Engineer: The target is phosphohistidine phosphatase SixA from Ectothiorhodospiraceae: MKELLIIRHAKSSWYNPHLNDKERPLAPRGEKAAPMMAQRLVQRGAIPQLIVTSEAVRAQQTARLMAAAMGLDDQLIVLDKRLYNAGPAEWLEIIRDQPDTYQRIALIGHNPAIEETARSLFSLQVAKVPTAAVITVRFGCDRWVQVDPKWSEVVGFDYPKRRG

The starting nanobody, numbered sequentially along its chain, is: QVQLVESGGGLVQAGGSLRLSCAASGFTFSSYPMWWYRQAPGKEREWVAAITSRGSSTWYADSVKGRFTISRDNAKNTVYLQMNSLKPEDTAVYYCNVLATSSSGRVRMYWGQGTQVTVSA

The two are predicted to dock like this:
Amino acid sequence: MKELLIIRHAKSSWYNPHLNDKERPLAPRGEKAAPMMAQRLVQRGAIPQLIVTSEAVRAQQTARLMAAAMGLDDQLIVLDKRLYNAGPAEWLEIIRDQPDTYQRIALIGHNPAIEETARSLFSLQVAKVPTAAVITVRFGCDRWVQVDPKWSEVVGFDYPKRRG
Amino acid sequence: QVQLVESGGGLVQAGGSLRLSCAASGFTFSSYPMWWYRQAPGKEREWVAAITSRGSSTWYADSVKGRFTISRDNAKNTVYLQMNSLKPEDTAVYYCNVLATSSSGRVRMYWGQGTQVTVSA
């Protein structure tokens, strides 16, 4: 059994207009939202063993604040540069490349790729995947290379403003 | 150029207190969360505490909760670690850390040189 947490980075700041896109840090609301969503993962027993993030500052900060909020050392955080520009096919390649020692992995990326991936690979029909959203996908396989979207199940979709 | 300079370390007896400071320059300090780490001889570096860019939230490793307090003064570009009820196991080099964009546009983890804290029995 493999479980994937698909996470859109938390809200970023436009305060400094001279920064390139990859350089934009989180806004204060994003710094609040990422830890809050991490605490919800702790509460339901869904702590990731590995966090894979894009190189963008906002994605890396999302990963680090989530790890801090879960009381975890940030050694569990690794970069995958593909996550900055990946489409659905490359998202599947990234998922299949993951190490089998981990049963629950988080991938932190960006829209529109996350919305496209959720819709086209995992059949999640939602209008929007907000910043700091967590989509939980379960696979009935023992190895990440065996992941097949046809045998996937979306078991959760959570975000900061969700009620209930 | 991003620089982080720790100070305030020293020798203290168990049960004592120290306050570490980390002076930051070369980036927009108030836009970035800050971290403290420590590394004891022969051990891997471990996370100690984190604080949001405006100081509104803080987090601590279990080993230091209730004894250590992270804070920041954005007017002085400084992050602090108040360490109370010190134990010999707190003996380590303490580092502050930021993930930030330098003025040259490079996103990096930046580390200070560290400050030694030694807690005697």

Analyst: Every structure and binding outcome here is a computed prediction, with no measurement behind it.

Engineer: How would you categorise the nanobody edit P33T: affinity-enhancing, affinity-reducing or affinity-neutral?

Analyst: Strongly affinity-reducing, by prediction. Pro33 in CDR1 rests against the target's Glu31 and Leu65, and with threonine there is no reliable model of the complex. Proline's ring may supply both a compact packing surface and a restraint on the loop. The starting sequence remains the working design.

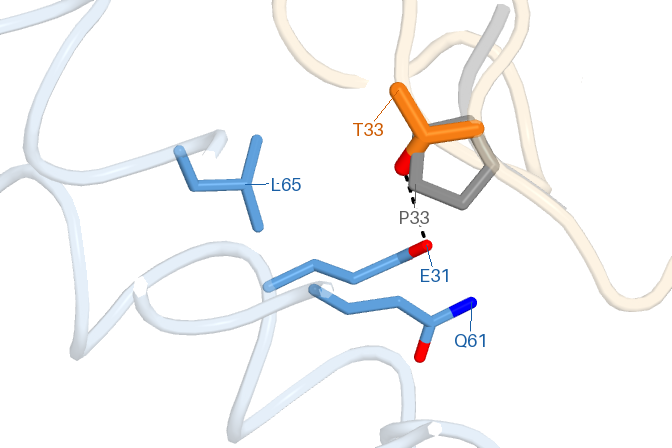
P33T is shown near target Glu31, Gln61 and Leu65, with the old side chain gray, the new one orange and target residues blue. The close-ups each come from a single predicted structure, whose polar contacts are dashed; the text counts only contacts that most of the models share.

Engineer: Assume V107I is introduced. Is binding predicted to drop?

Analyst: No, it's predicted to rise. Val107 in CDR3 touches the target's Val57. Isoleucine keeps that contact and also reaches target Lys22, so its extra carbon probably extends the nonpolar packing. V107I joins the working design.

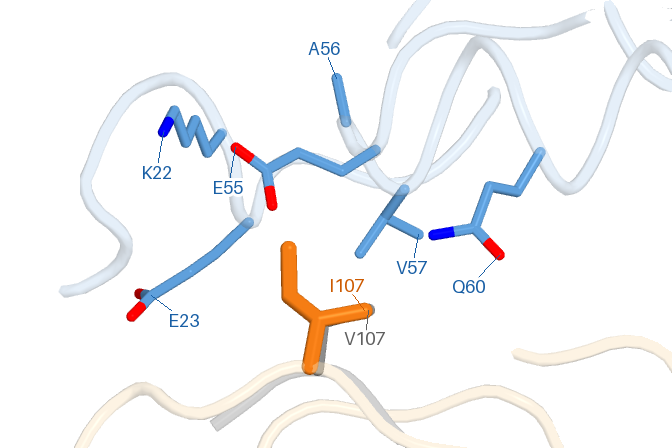
V107I is shown with target Lys22, Glu23, Val57 and Gln60.

Engineer: Predict the effect of L99I on complex formation.

Analyst: Complex formation is predicted to be heavily disfavoured. In the working design, CDR3's Leu99 lies against Val57 and Gln60 on a target helix, but the isoleucine design cannot be placed with confidence. The two side chains are equal in size, which suggests that branching next to the backbone fits poorly here.

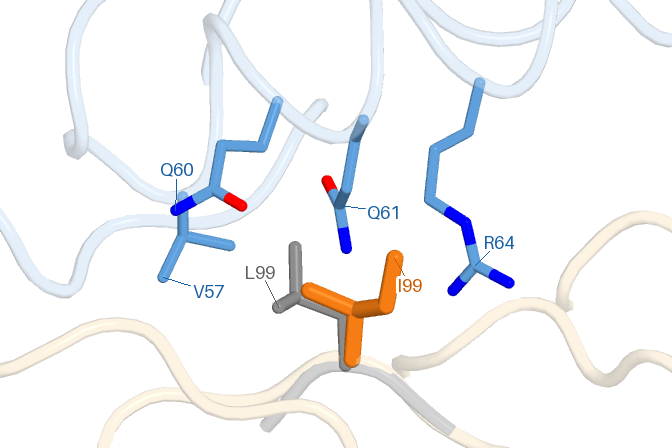
L99I is laid onto the earlier design's pose beside target Val57, Gln60, Gln61 and Arg64.

Engineer: Which category does N97L fall into?

Analyst: It is predicted to be sharply affinity-reducing. Asn97 in CDR3 hydrogen-bonds to the target's Arg64. Leucine is of similar size but its side chain cannot accept that bond, which may be why no convincing complex emerges.

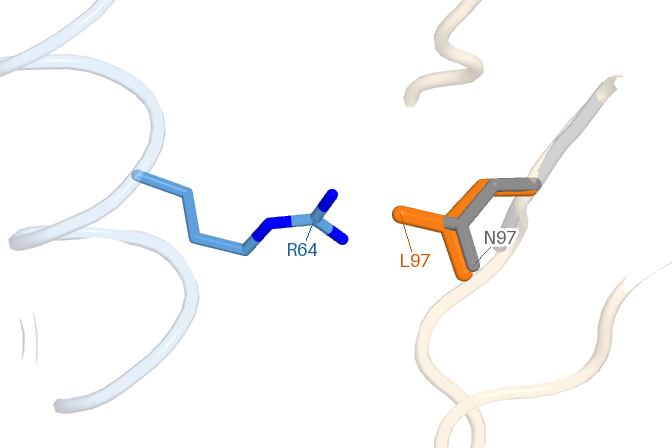
N97L is overlaid on the earlier design's pose next to target Arg64.

Engineer: Suppose it is N97Q instead. Is binding expected to fall?

Analyst: Yes, it's expected to fall a long way. Glutamine retains the amide that Asn97 offers to target Arg64, yet the nanobody's placement becomes uncertain. The added methylene presumably puts that amide out of position, so reach seems to matter along with polarity.

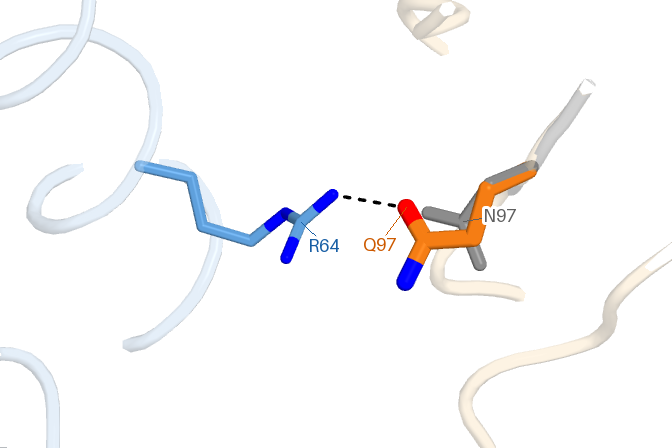
N97Q is shown with target Arg64.

Engineer: What do Y32L and T101R together do to complex formation?

Analyst: It is predicted to be strongly disfavoured. Tyr32 in CDR1 only grazes target Pro25 and Gln61, while Thr101 in CDR3 sits against target Glu23. Arginine might seem a natural partner for that glutamate, but the design has no dependable bound arrangement. Its bulk, the lost aromatic ring or both could be responsible.

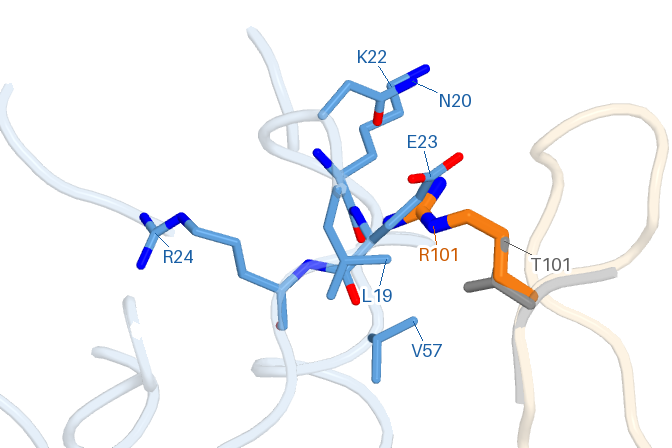
T101R is laid onto the earlier design's pose near target Leu19, Lys22, Glu23 and Val57.

Engineer: Categorise L99E combined with G105D.

Analyst: Severely affinity-reducing in the prediction. Leu99 normally meets target Val57 and Gln60, and CDR3's Gly105 just brushes target Glu23. With both made acidic, the complex cannot be modelled reliably. Burying a charge beside the valine or bringing one near the glutamate could each be costly, and this pair cannot separate them.

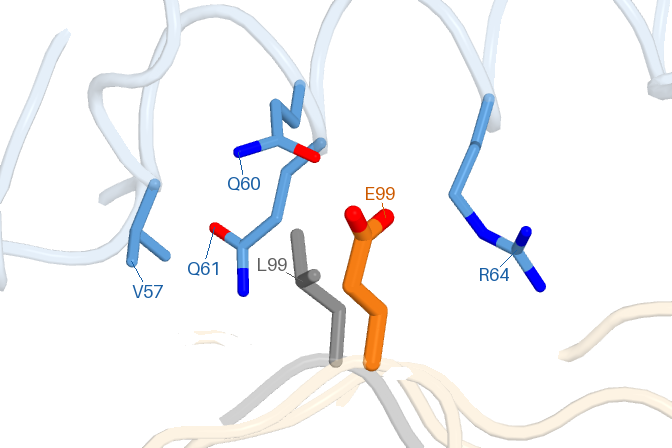
L99E is shown among target Val57, Gln60, Gln61 and Arg64.

Engineer: If L99K is introduced, is binding predicted to drop?

Analyst: Yes, it's predicted to drop steeply. Leucine's packing against target Val57 and Gln60 gives way to an uncertain placement. Lysine probably suffers from bringing a positive charge to a partly nonpolar patch close to target Arg64.

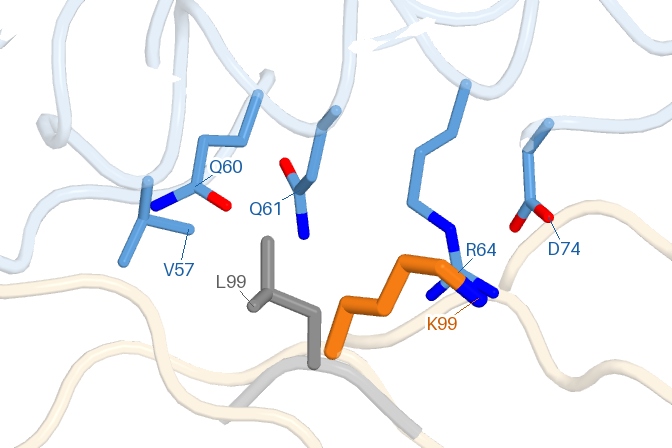
L99K is overlaid on the earlier design's pose with target Val57, Gln60, Gln61, Arg64 and Asp74.

Engineer: Predict how P33M with L99I affects complex formation.

Analyst: It is predicted to be greatly disfavoured. The edits replace the proline lying against target Glu31 and Leu65 and the leucine lying against target Val57 and Gln60, and no trustworthy pose remains. L99I alone is already very damaging, so this says little about methionine at position 33.

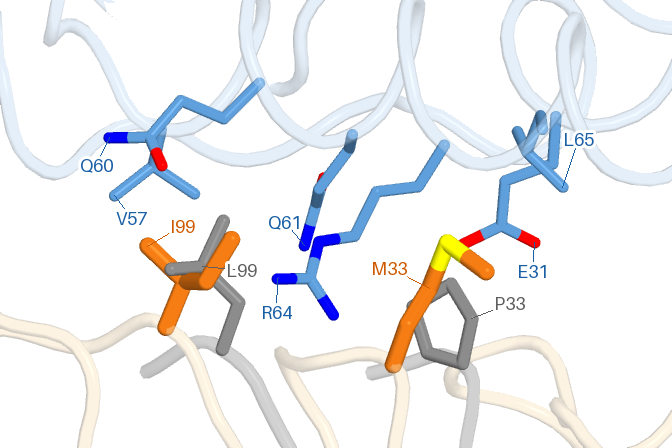
P33M and L99I are shown with target Glu31, Val57, Gln60 and Leu65.

Engineer: How would you classify T52I plus W59F?

Analyst: Affinity-enhancing, as modelled. Both are in CDR2. Ile52 leans on target Glu31, as threonine does. Phe59 keeps tryptophan's contacts with target Pro35, Ala68 and Ala69 but gives up Leu65. A smaller ring may suit that nonpolar patch, though the contacts don't explain the gain and neither edit can be credited alone. Both enter the working design.

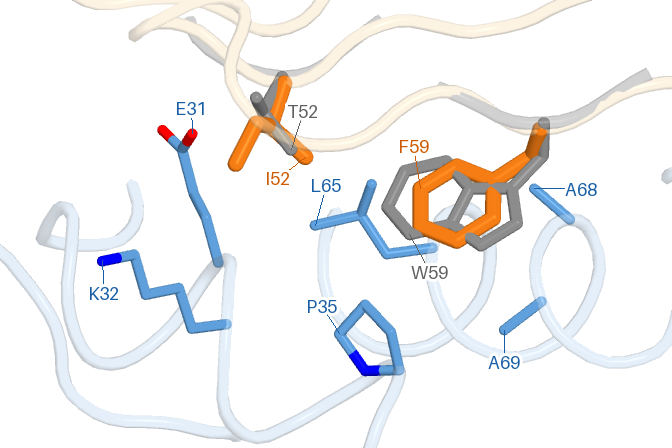
T52I and W59F are shown with target Glu31, Pro35, Leu65, Ala68 and Ala69.

Engineer: Assume M109Y is added. Does predicted binding drop?

Analyst: No, it's predicted to stay about level. Methionine and tyrosine at this CDR3 position both lie against target Arg64, so either a flexible chain or a flat ring appears able to cover it. The working design keeps Met109.

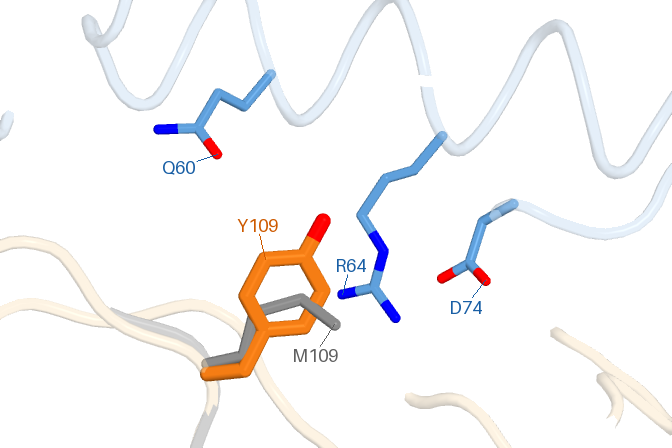
M109Y is shown beside target Gln60, Arg64 and Asp74.

Engineer: What is the outlook for complex formation with G105S and I107L?

Analyst: It is predicted to be disfavoured. In the current working design, Ile107 touches target Lys22, Glu23 and Val57, whereas leucine retains only Val57. Gly105 skims target Glu23, and serine makes no consistent contact. The reduced packing is a plausible cause, although losing glycine's flexibility could also contribute.

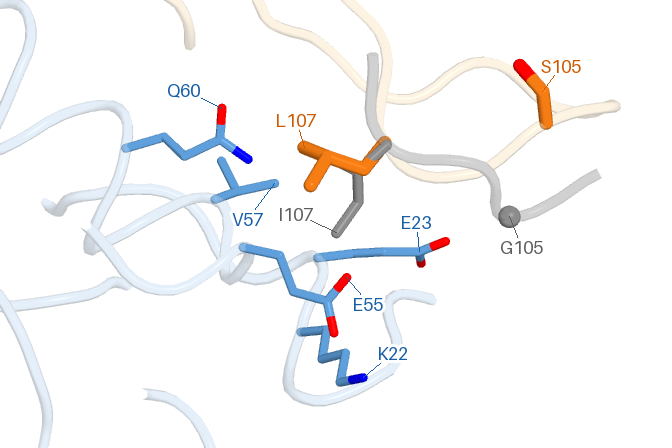
G105S and I107L are shown with target Lys22, Glu23 and Val57.

Engineer: Which category fits N97S?

Analyst: Affinity-reducing, according to the prediction. Serine is apparently too short to keep the hydrogen bond to target Arg64. Elsewhere, framework Trp47 loses its packing with target Gly71 and Leu72 and its backbone hydrogen bond with Asp73. The nanobody's Trp35 gains contact with target Ala68, and its Leu99 with target Gln61, but these seem not to compensate. Asn97 stays.

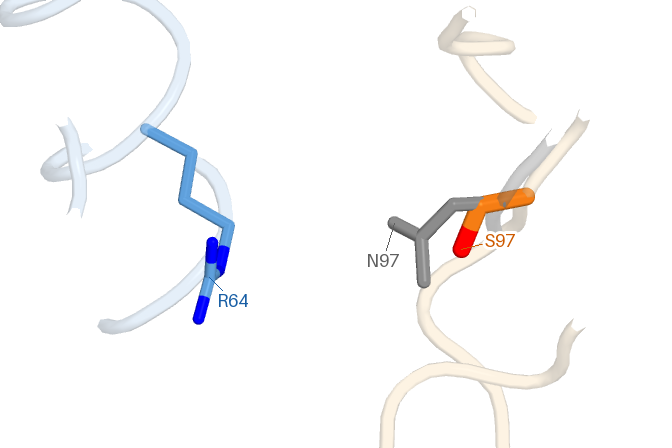
N97S is shown next to target Arg64.

Engineer: With L99H, is binding expected to drop?

Analyst: Yes, a large drop is expected. Histidine replaces the leucine against target Val57 and Gln60, and the model no longer settles on a credible complex. A flat, polar ring probably cannot reproduce leucine's fit.

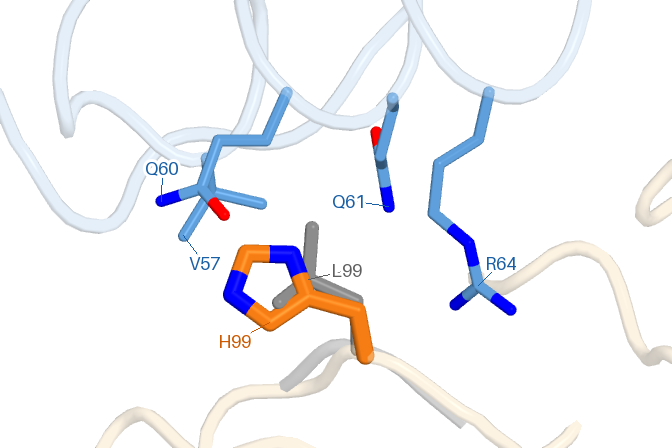
L99H is shown with target Val57, Gln60, Gln61 and Arg64.

Engineer: Predict the outcome of S31M for complex formation.

Analyst: Complex formation is predicted to be favoured. Ser31 in CDR1 hardly reaches target Glu31, whereas methionine settles against Tyr15 in a target loop. The nanobody's Thr28 now touches that tyrosine too, and its Tyr32 hydrogen-bonds to it, although Pro33 loses contact with target Leu65. Methionine's pliable, sulfur-containing chain suits aromatic rings, and the added patch likely explains the gain. S31M joins the working design.

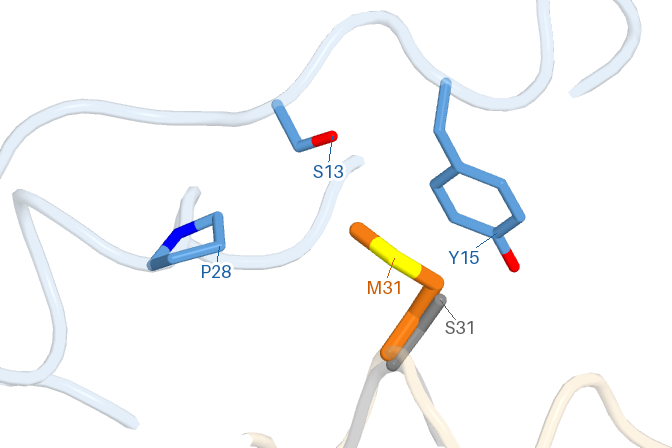
S31M is shown with target Ser13, Tyr15 and Pro28.

Engineer: Categorise T28W together with L99N.

Analyst: The pair is predicted to be affinity-reducing. In CDR1, Trp28 contacts target Tyr15, as threonine does. Asn99 exchanges leucine's packing against target Val57 and Gln60 for a backbone hydrogen bond with Gln61. That may be a poor trade, in line with the other replacements of Leu99, but the tryptophan's share is unknown. Neither edit is kept.

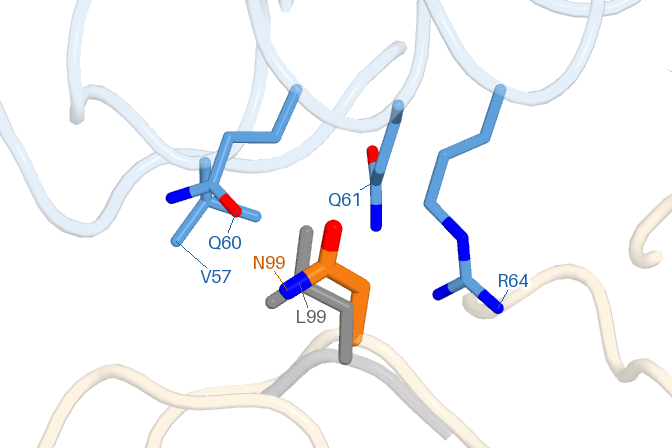
L99N is shown among target Val57, Gln60, Gln61 and Arg64.

Engineer: Assume S53R and S56Y are introduced. Is binding predicted to drop?

Analyst: Yes, it's predicted to drop sharply. In CDR2, Ser53 makes both backbone and side-chain hydrogen bonds with target Glu31, while Ser56 lightly touches target Lys32. With two much larger residues, the binding geometry is unresolved. Losing the hydroxyl at 53 or crowding at either position could account for it.

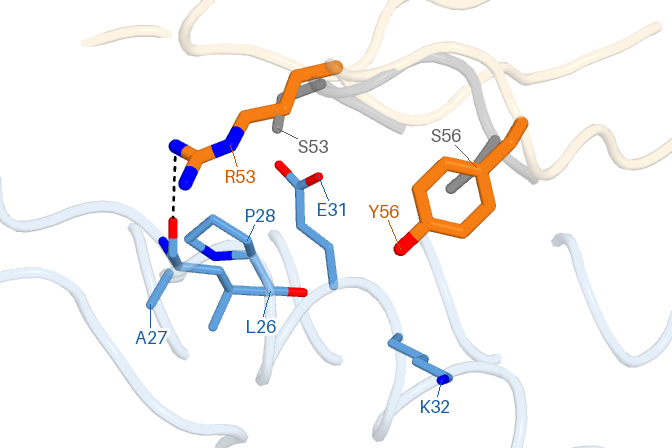
S53R and S56Y are shown with target Pro28, Glu31 and Lys32.

Engineer: Which design is best overall?

Analyst: The one carrying S31M, T52I, W59F and V107I. It is predicted to bind far better than the start, and its interface is modelled with confidence. Its sequence is: QVQLVESGGGLVQAGGSLRLSCAASGFTFSMYPMWWYRQAPGKEREWVAAIISRGSSTFYADSVKGRFTISRDNAKNTVYLQMNSLKPEDTAVYYCNVLATSSSGRIRMYWGQGTQVTVSA

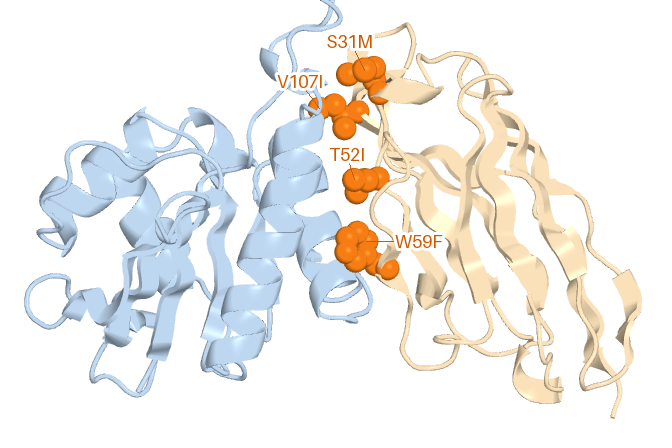
The whole final complex is shown with the target pale blue, the nanobody pale orange and side chains that differ from the start as orange spheres.

Engineer: What does this target want from a binder?

Analyst: The predictions favour a close fit along the target helix bearing Val57, Gln60 and Arg64. On the nanobody, that means leucine at 99 for packing and asparagine at 97 for a hydrogen bond of suitable reach. Position 109 accepts methionine or tyrosine. Against target Glu31, they favour keeping Pro33 and probably the small, hydrogen-bonding Ser53.

The nanobody's Trp35 also lies against target Arg64 and Leu65, and framework Tyr37, Glu44, Arg45 and Trp47 form hydrogen bonds with the target loop from Asp73 to Gln75. No edit tests these positions, so their importance is inferred from contacts alone.

The predicted gains come from hydrophobic side chains around that centre: isoleucine at 107 against target Lys22 and Val57, methionine at 31 against target Tyr15, and Ile52 with Phe59 as a pair. The predictions argue against charge, polarity or altered branching at 99, a longer, shorter or nonpolar residue at 97, and threonine at 33. They also disfavour Y32L with T101R, G105S with I107L, and bulky residues at 53 and 56 together.